# Side-chain swaps in a minibinder against ribosomal protein uS7

The binder covered one face of a helix near the C-terminus of its target, the aromatic-rich tail after that helix, and a neighbouring patch of β-strand. This surface had charged side chains at one end and mostly nonpolar ones at the other. The target was the small ribosomal subunit protein uS7 from Chloroherpeton thalassium, and the binder was a 63-residue design with two helices joined by a loop. All structures and outcomes described here were computed, and none was measured in an experiment.

Target sequence: MRRKAASKRLTLTDQRFNDEIIYRLINAVMIDGKKSVATKVVYDAMDIVGEKSEESALDVFHKAMTNISPVVEVRGKRVGGATYQIPMEVRAERRVALALRWLKKYSESRSGKSMATRLAAEILDASNSQGSAVKKREEVHKMAEANKAFSHFRF

Starting binder sequence: DEKAEEMAYFKKQFENQMQGIIEAYEEQKAKNGSTDMSEEEFMKELEESYKAFQEFMKKYFAQ

The two are predicted to dock like this:
């Protein structure tokens, strides 16, 4: 497929976990189209997660993704010549996209030797409602709550 | 400290948004000679926004 195979309903999954979100994480980690390198990074990270948890690595990963996924965010709304921020519910597809983006970003920011080690640490922290990706979610939610004060204005 | 800086950030962001909303209202009035919301209704909505923000600040930064 190359590409814009519109109207497809097939869910793309990875080959080890048969999971759509793992497939998307591999793509998010991929650099220069090197899918096999990204796959090894993700699977090595999942091996580490499984070694350090009583739960399956996949269950820990999905718990982490849930804890990172935002449900509300602020969005700019234009009124006349001005733009102001109002809280908006985050659509389901965007929740996953943001969670994967933050998981990757804050894994890359961790100290540690390998990306696999850093990604595993962030996943484990997030599964326990800790870590920088979860903190980002809480910051986004706090900003949304602060701006509830403006959601009622209509011009 | 970090908490004080965060409080100041939210207060400044709120003030900026209030000013922007006021400017948008005044621009509409000047441009059209009227607005969708009366001045009395608009002032009441500003008061409600201020109260909502105070509750937010109390929730996150008070005792």
């Amino acid at each position: 497929m190359r590409r814009k195979a519109a109207s497809k309903r097939l869910t793309l999954t990875d080959q080890r976990f048969n999971d759509e979100i793992i497939y998307r994480l591999i793509n998010a980690v991929m650099i220069d189209g090197k899918k096999s390198v990204a796959t090894k990074v993700v699977y090595d990270a999942m091996d580490i997660v499984g070694e350090k948890s009583e739960e399956s690595a996949l269950d820990v990963f999905h718990k982490a993704m849930t804890n990172i996924s935002p449900v509300v965010e602020v969005r700019g709304k234009r009124v006349g010549g001005a733009t102001y921020q109002i809280p908006m519910e985050v659509r389901a597809e965007r929740r996953v996209a943001l969670a994967l983006r933050w998981l990757k970003k804050y894994s890359e920011s961790r100290s540690g030797k390998s990306m696999a080690t850093r990604l595993a640490a962030e996943i484990l922290d997030a599964s326990n409602s800790q870590g920088s990706a979860v903190k980002k979610r809480e910051e986004v939610h706090k900003m949304a709550e602060a701006n509830k004060a403006f959601s009622h204005f209509r011009f | 400290d970090e908490k004080a800086e965060e409080m100041a950030y939210f207060k400044k962001q709120f003030e900026n948004q209030m000013q922007g909303i006021i400017e948008a209202y005044e621009e509409q009035k000047a441009k059209n000679g009227s607005t969708d919301m009366s001045e009395e209704e608009f002032m009441k909505e500003l008061e409600e926004s201020y109260k909502a923000f105070q509750e937010f600040m109390k929730k996150y930064f008070a005792q």

Each mutant carried one swap in the binder and was compared with the reference, the most favorable design up to that point. The starting design was the first reference.

## p.Glu45Tyr

The p.Glu45Tyr swap, in the binder's second helix, was predicted to be damaging. Glu45 had rested against target His152 and Phe153 and hydrogen-bonded to His152, whereas tyrosine made only a hydrogen bond to the backbone of target Ala149.

Nearby, binder Ser49 lost its hydrogen bonds and binder Phe42 came away from target Phe153, although binder Met37 gained a contact with target Phe155. The bulky ring may have disturbed the fit around the target's tail. Glu45 was retained.

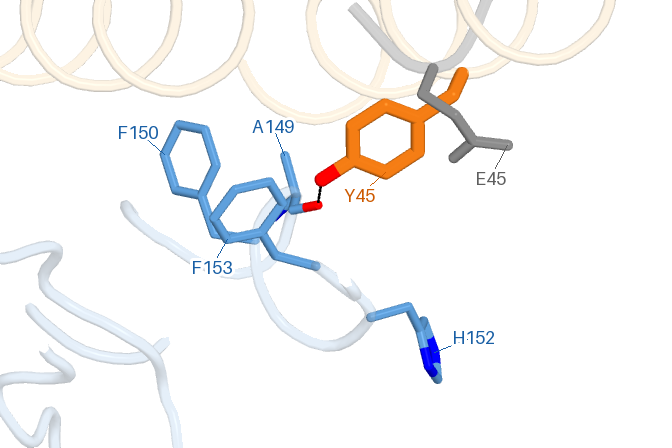
The p.Glu45Tyr swap beside target Ala149, Phe150, His152 and Phe153, with the old side chain in gray, the new one in orange and target residues in blue. Throughout, dashed lines are the polar contacts of just the one model drawn; the text counts only contacts that most of the models share.

## p.Glu48Leu

One turn further along that helix, p.Glu48Leu was predicted to be tolerated, with no clear change. Glu48 had no persistent contact with the target, and leucine only grazed target His152. A hydrophobic side chain generally pays off when it is buried, and this one probably lay too far out. The reference stayed as it was.

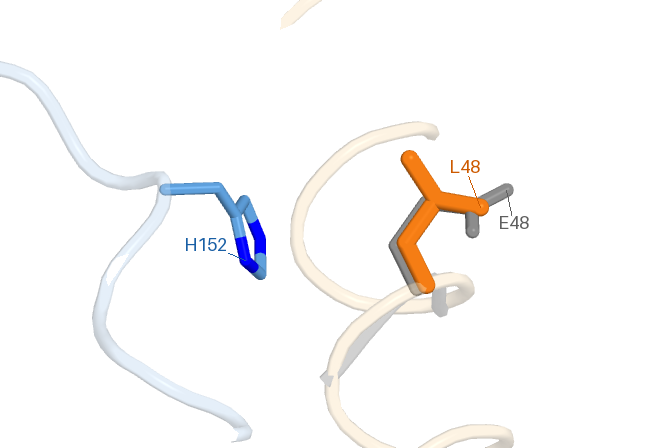
The p.Glu48Leu swap near target His152.

## p.Tyr25His

The prediction for p.Tyr25His, in the first helix, was neutral. Neither tyrosine nor the smaller, more polar histidine held a lasting contact with the target, so there was apparently little to gain or lose in this background. Tyr25 remained.

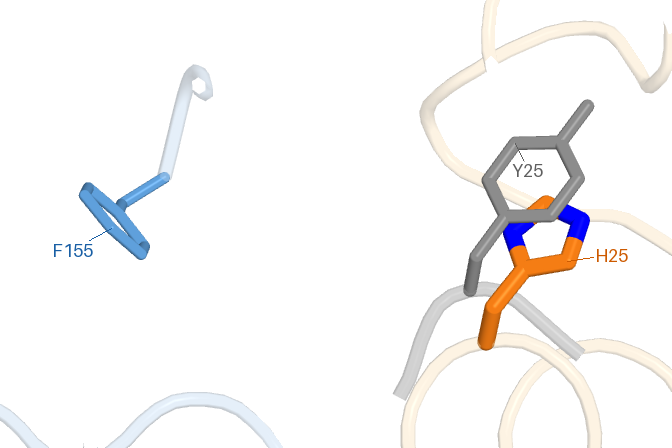
The p.Tyr25His swap near target Phe155.

## p.Ala24Ile

At the adjacent position, p.Ala24Ile was predicted to be advantageous. Alanine had only brushed target Val79. Isoleucine reached Val79, Ala82 and Tyr84 on the target's strands, as well as Phe155 at the end of its tail. Binder Glu27 also gained a hydrogen bond to the backbone of target Gly81, and binder Gln28 came against Phe155.

The likely explanation was that the larger, branched side chain filled a nonpolar space that a methyl group had left open. This mutant became the reference.

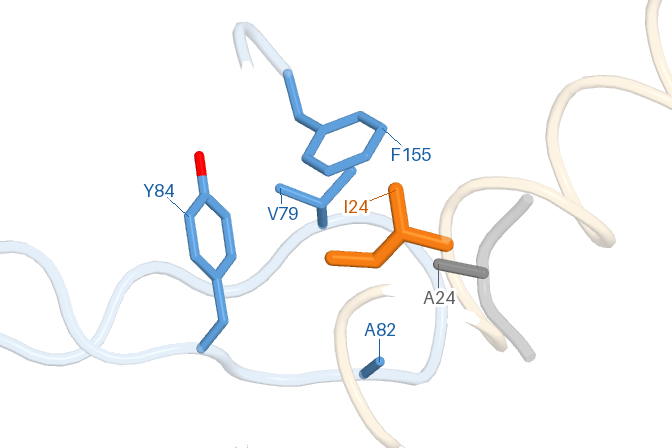
The p.Ala24Ile swap among target Val79, Ala82, Tyr84 and Phe155.

## p.Met37Gln

In the binder's loop, p.Met37Gln was predicted to be tolerated, leaving the design about level with the reference. Neither side chain engaged the target consistently. Binder Tyr25 and Phe42 gained contacts with target Phe155, while the recently formed contacts of Glu27 and Gln28 disappeared, along with a hydrogen bond from binder Glu45 to target His152. These shifts seemed to be either minor or mutually offsetting, and the swap was not carried forward.

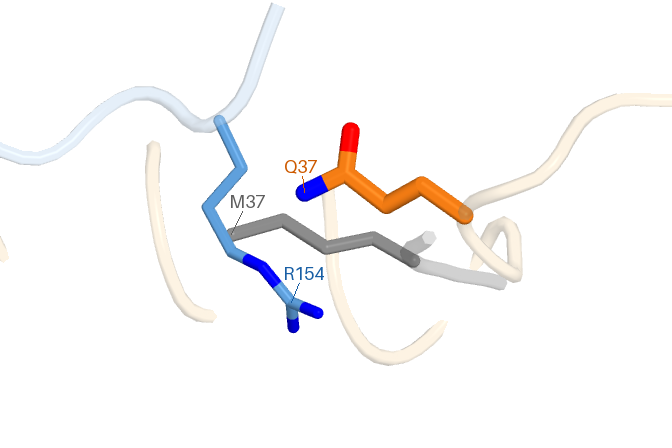
The p.Met37Gln swap near target Arg154.

## p.Glu6Lys

A charge reversal early in the first helix, p.Glu6Lys, was predicted to be damaging. Glu6 had formed a salt bridge with target Lys142. Lysine could not replace it and made only glancing contact with target Glu139. Binder Phe10 also lost touch with target Ala146, binder Ile21 with target Tyr84, and binder Tyr60 lost its hydrogen bond to target Glu145.

A positive charge placed near Lys142 plausibly turned attraction into repulsion and unsettled the wider interface. The reference kept Glu6.

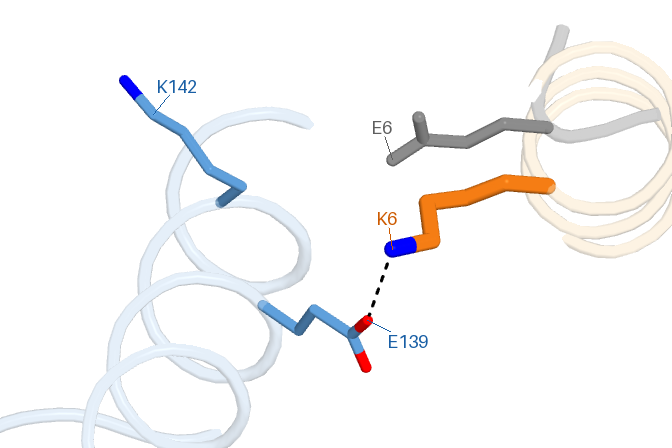
The p.Glu6Lys swap beside target Glu139 and Lys142.

## p.Phe10Tyr

Adding a hydroxyl group in the first helix through p.Phe10Tyr was predicted to be advantageous. Both rings lay against target Lys142, Met143 and Ala146. No new hydrogen bond appeared, and binder Glu27 and Gln28 lost their contacts with the target, so the contacts did not explain the gain.

Tyrosine can suit the border between nonpolar and charged surface, since it keeps the ring while offering a polar tip to water, but that remained a conjecture here. Tyr10 joined Ile24 in the reference.

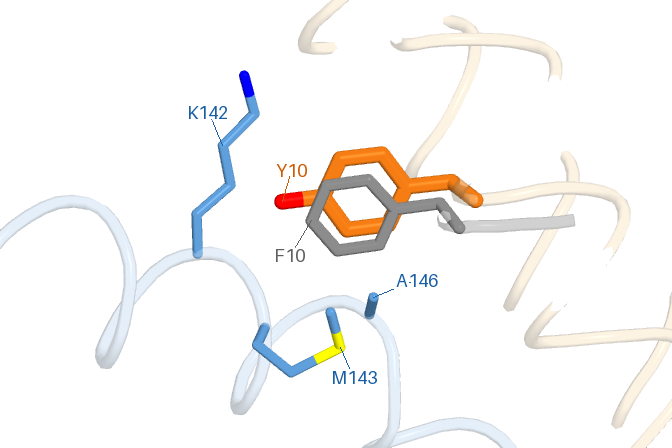
The p.Phe10Tyr swap against target Lys142, Met143 and Ala146.

## p.Ser49Ala

Removing a hydroxyl group in the second helix through p.Ser49Ala was predicted to be advantageous. Serine had touched target Ala149 and hydrogen-bonded to its backbone and to target His152. Alanine sat against target Phe153 instead. Binder Glu45 lost all its contacts with His152, while binder Met37 gained contacts with target Phe153 and Arg154.

The design thus gave up hydrogen bonds and still improved in the prediction. Such bonds must repay the cost of stripping water from polar groups, and nonpolar contact with Phe153 may have been worth more. Alanine also favors helices more than serine does. Ala49 was carried forward with Tyr10 and Ile24.

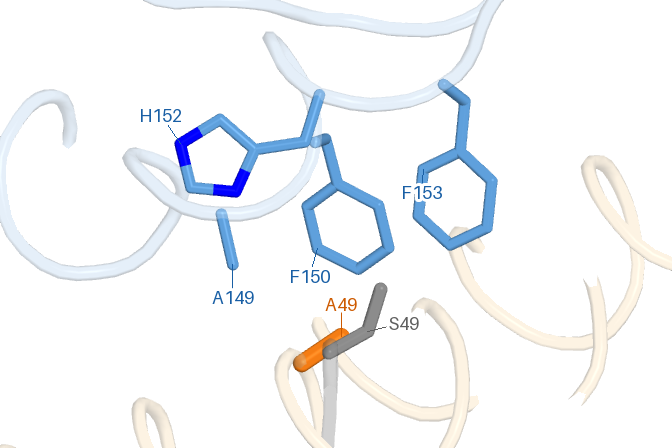
The p.Ser49Ala swap beside target Ala149, Phe150, His152 and Phe153.

## p.Ala52Asp

No clear change was predicted for p.Ala52Asp, which was tolerated in the second helix. Alanine had been only marginally in contact with target Ala149, whereas aspartate lay against both Lys148 and Ala149. It formed no salt bridge with the lysine, however, and the extra contact may have been offset by aspartate's poor helix propensity. Ala52 stayed.

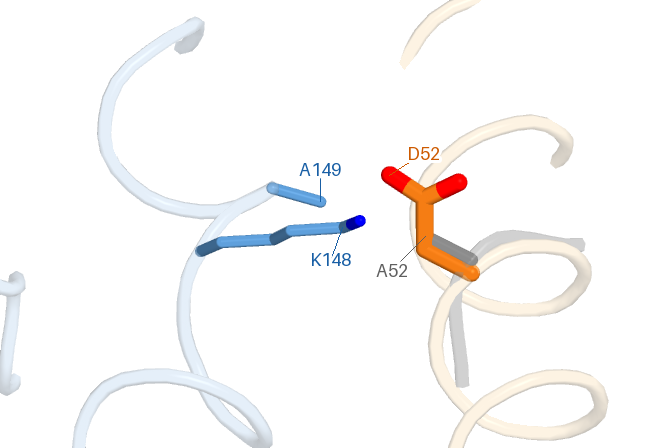
The p.Ala52Asp swap beside target Lys148 and Ala149.

## p.Glu45Ser

The p.Glu45Ser mutant was predicted to be tolerated, faring about as well as the reference. By this stage Glu45 touched only target Phe153, and serine kept that contact, although binder Ala49 lost its own with the same ring.

Position 45 therefore did not appear to need a negative charge in this background. The earlier penalty for tyrosine might have reflected bulk, though the two swaps were made on different references. Glu45 was left in place.

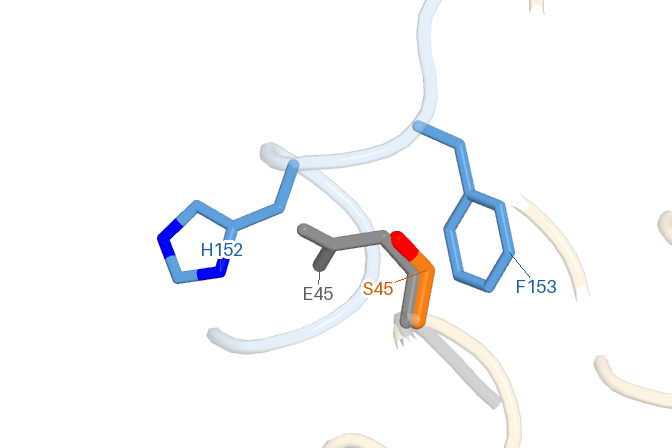
The p.Glu45Ser swap beside target His152 and Phe153.

## p.Met37Gln with Tyr10 and Ala49 present

On the updated reference, p.Met37Gln was again predicted to be tolerated. This time methionine had contacts to lose, with target Phe153 and Arg154, and glutamine merely skimmed Arg154. The neutral outcome suggested that these loop contacts contributed little. The swap was not adopted.

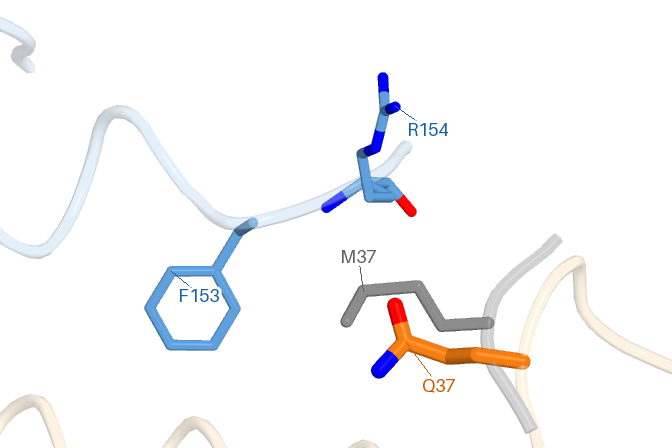
The p.Met37Gln swap beside target Phe153 and Arg154.

## p.Glu6Gln

Neutralizing position 6 with p.Glu6Gln was predicted to be tolerated, with no appreciable effect. The salt bridge to target Lys142 gave way to a faint contact with the same residue.

This refined the reading of p.Glu6Lys. Both swaps removed the salt bridge, but only lysine was penalized, which pointed to the introduced positive charge as the likelier cause. The reference retained Glu6.

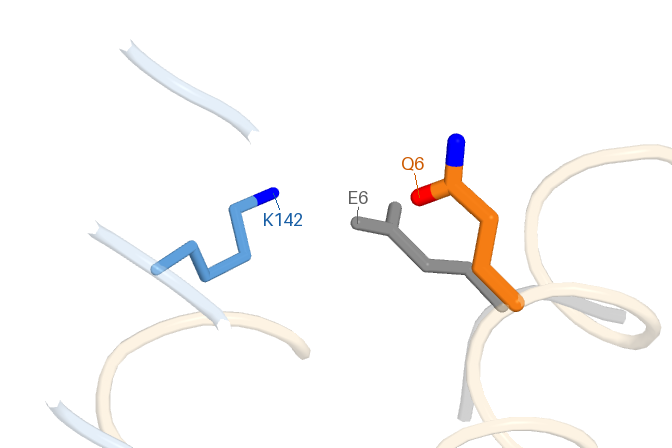
The p.Glu6Gln swap beside target Lys142.

## p.Glu48Asp

The shorter acid introduced by p.Glu48Asp was predicted to make little difference. Neither side chain had a stable partner on the target. Together with the leucine mutant, this suggested an exposed position that accepted varied chemistry. Glu48 was kept.

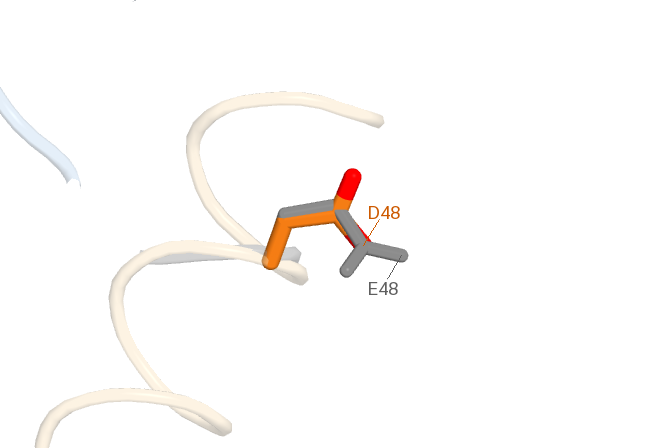
The p.Glu48Asp swap, with no target residue close enough to be drawn.

## p.Tyr60Trp

Near the end of the second helix, p.Tyr60Trp was predicted to be tolerated, bringing neither gain nor loss. Like tyrosine, tryptophan leaned on target Lys142 and Glu145 and hydrogen-bonded to Glu145. Each offers an aromatic face and a hydrogen-bond donor, which probably made them interchangeable here. Tyr60 remained in the reference.

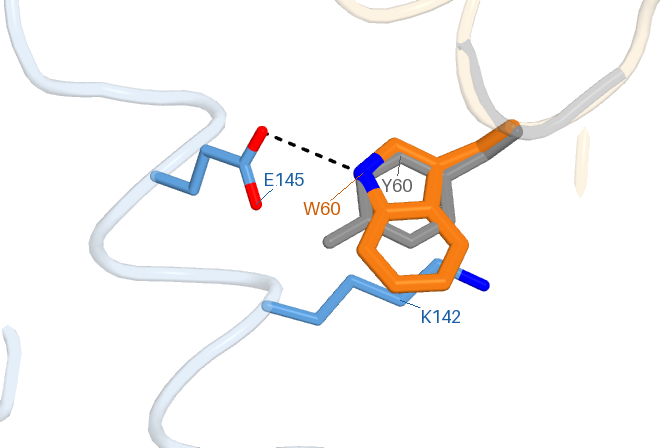
The p.Tyr60Trp swap against target Lys142 and Glu145.

## p.Phe42Leu

For p.Phe42Leu, in the second helix, the predicted outcome was neutral. Leucine preserved the contacts with target Phe153 and Phe155. Binder Glu27 regained its hydrogen bond to the backbone of target Gly81, and binder Met37 reached Phe155, without net benefit. An aliphatic side chain seemed to serve as well as an aromatic one, and the reference was unchanged.

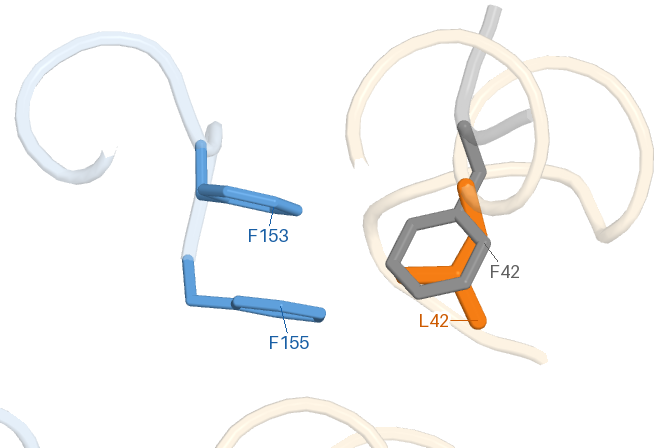
The p.Phe42Leu swap against target Phe153 and Phe155.

## p.Phe56Ser

The p.Phe56Ser swap, in the second helix, was predicted to be severely damaging. Phe56 had covered target Lys142, Glu145 and Ala146. With serine, the binder could not be placed reliably on the target, so no new contacts could be described.

The ring probably shielded Ala146 and the hydrocarbon stems of the two charged residues, which a small polar side chain could not do. It may also have supported the binder's own fold. Phe56 was retained.

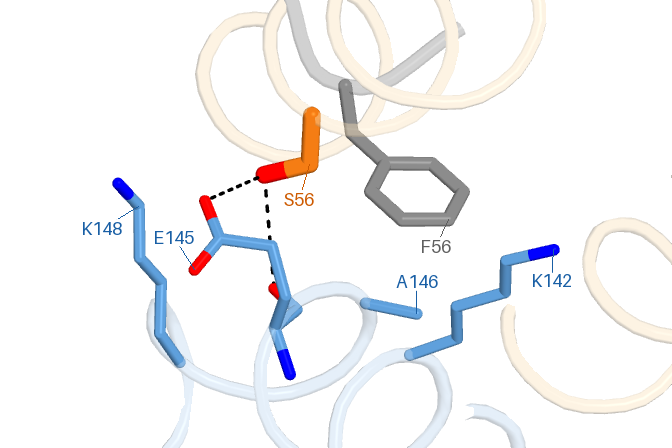
The p.Phe56Ser swap beside target Lys142, Glu145, Ala146 and Lys148.

## The final design

The best design overall combined p.Phe10Tyr, p.Ala24Ile and p.Ser49Ala. It was predicted to be far more favorable than the start, and its interface was modelled with confidence.

Final binder sequence: DEKAEEMAYYKKQFENQMQGIIEIYEEQKAKNGSTDMSEEEFMKELEEAYKAFQEFMKKYFAQ

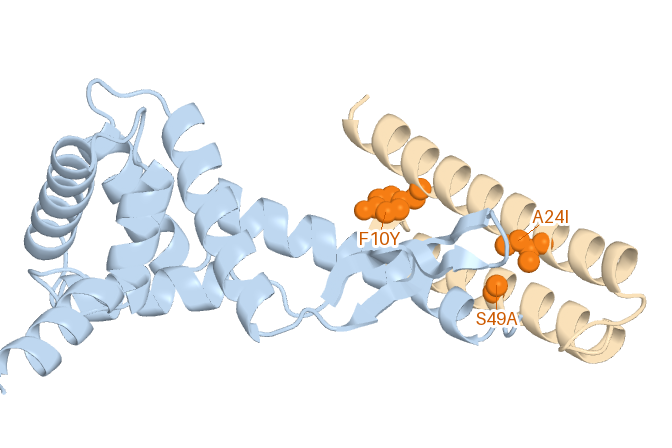
The whole final complex, with the target in pale blue, the binder in pale orange and the side chains that differ from the start as orange spheres.

## What this target wants from a binder

Along the target helix, the predictions favored aromatic cover for Lys142, Met143, Glu145 and Ala146. That meant phenylalanine at binder position 56, tyrosine over phenylalanine at 10, and either tyrosine or tryptophan at 60.

At the target's strands and tail, they favored nonpolar side chains of suitable size: isoleucine at binder position 24, alanine at 49, and phenylalanine or leucine at 42. Binder Phe14, Met18, Ile21 and Leu46 also covered target Phe150 or Phe153, while binder Gln13 and Gln17 hydrogen-bonded to target Asn147 and binder Lys59 paired with target Glu145. None of these was swapped, so their importance remained untested.

Binder positions 25, 37, 48 and 52 were indifferent to the swaps tried, and position 45 accepted glutamate or serine. The predictions argued against lysine at position 6, where glutamate or glutamine would do, against tyrosine at 45, and most strongly against trading the ring at 56 for a small polar side chain.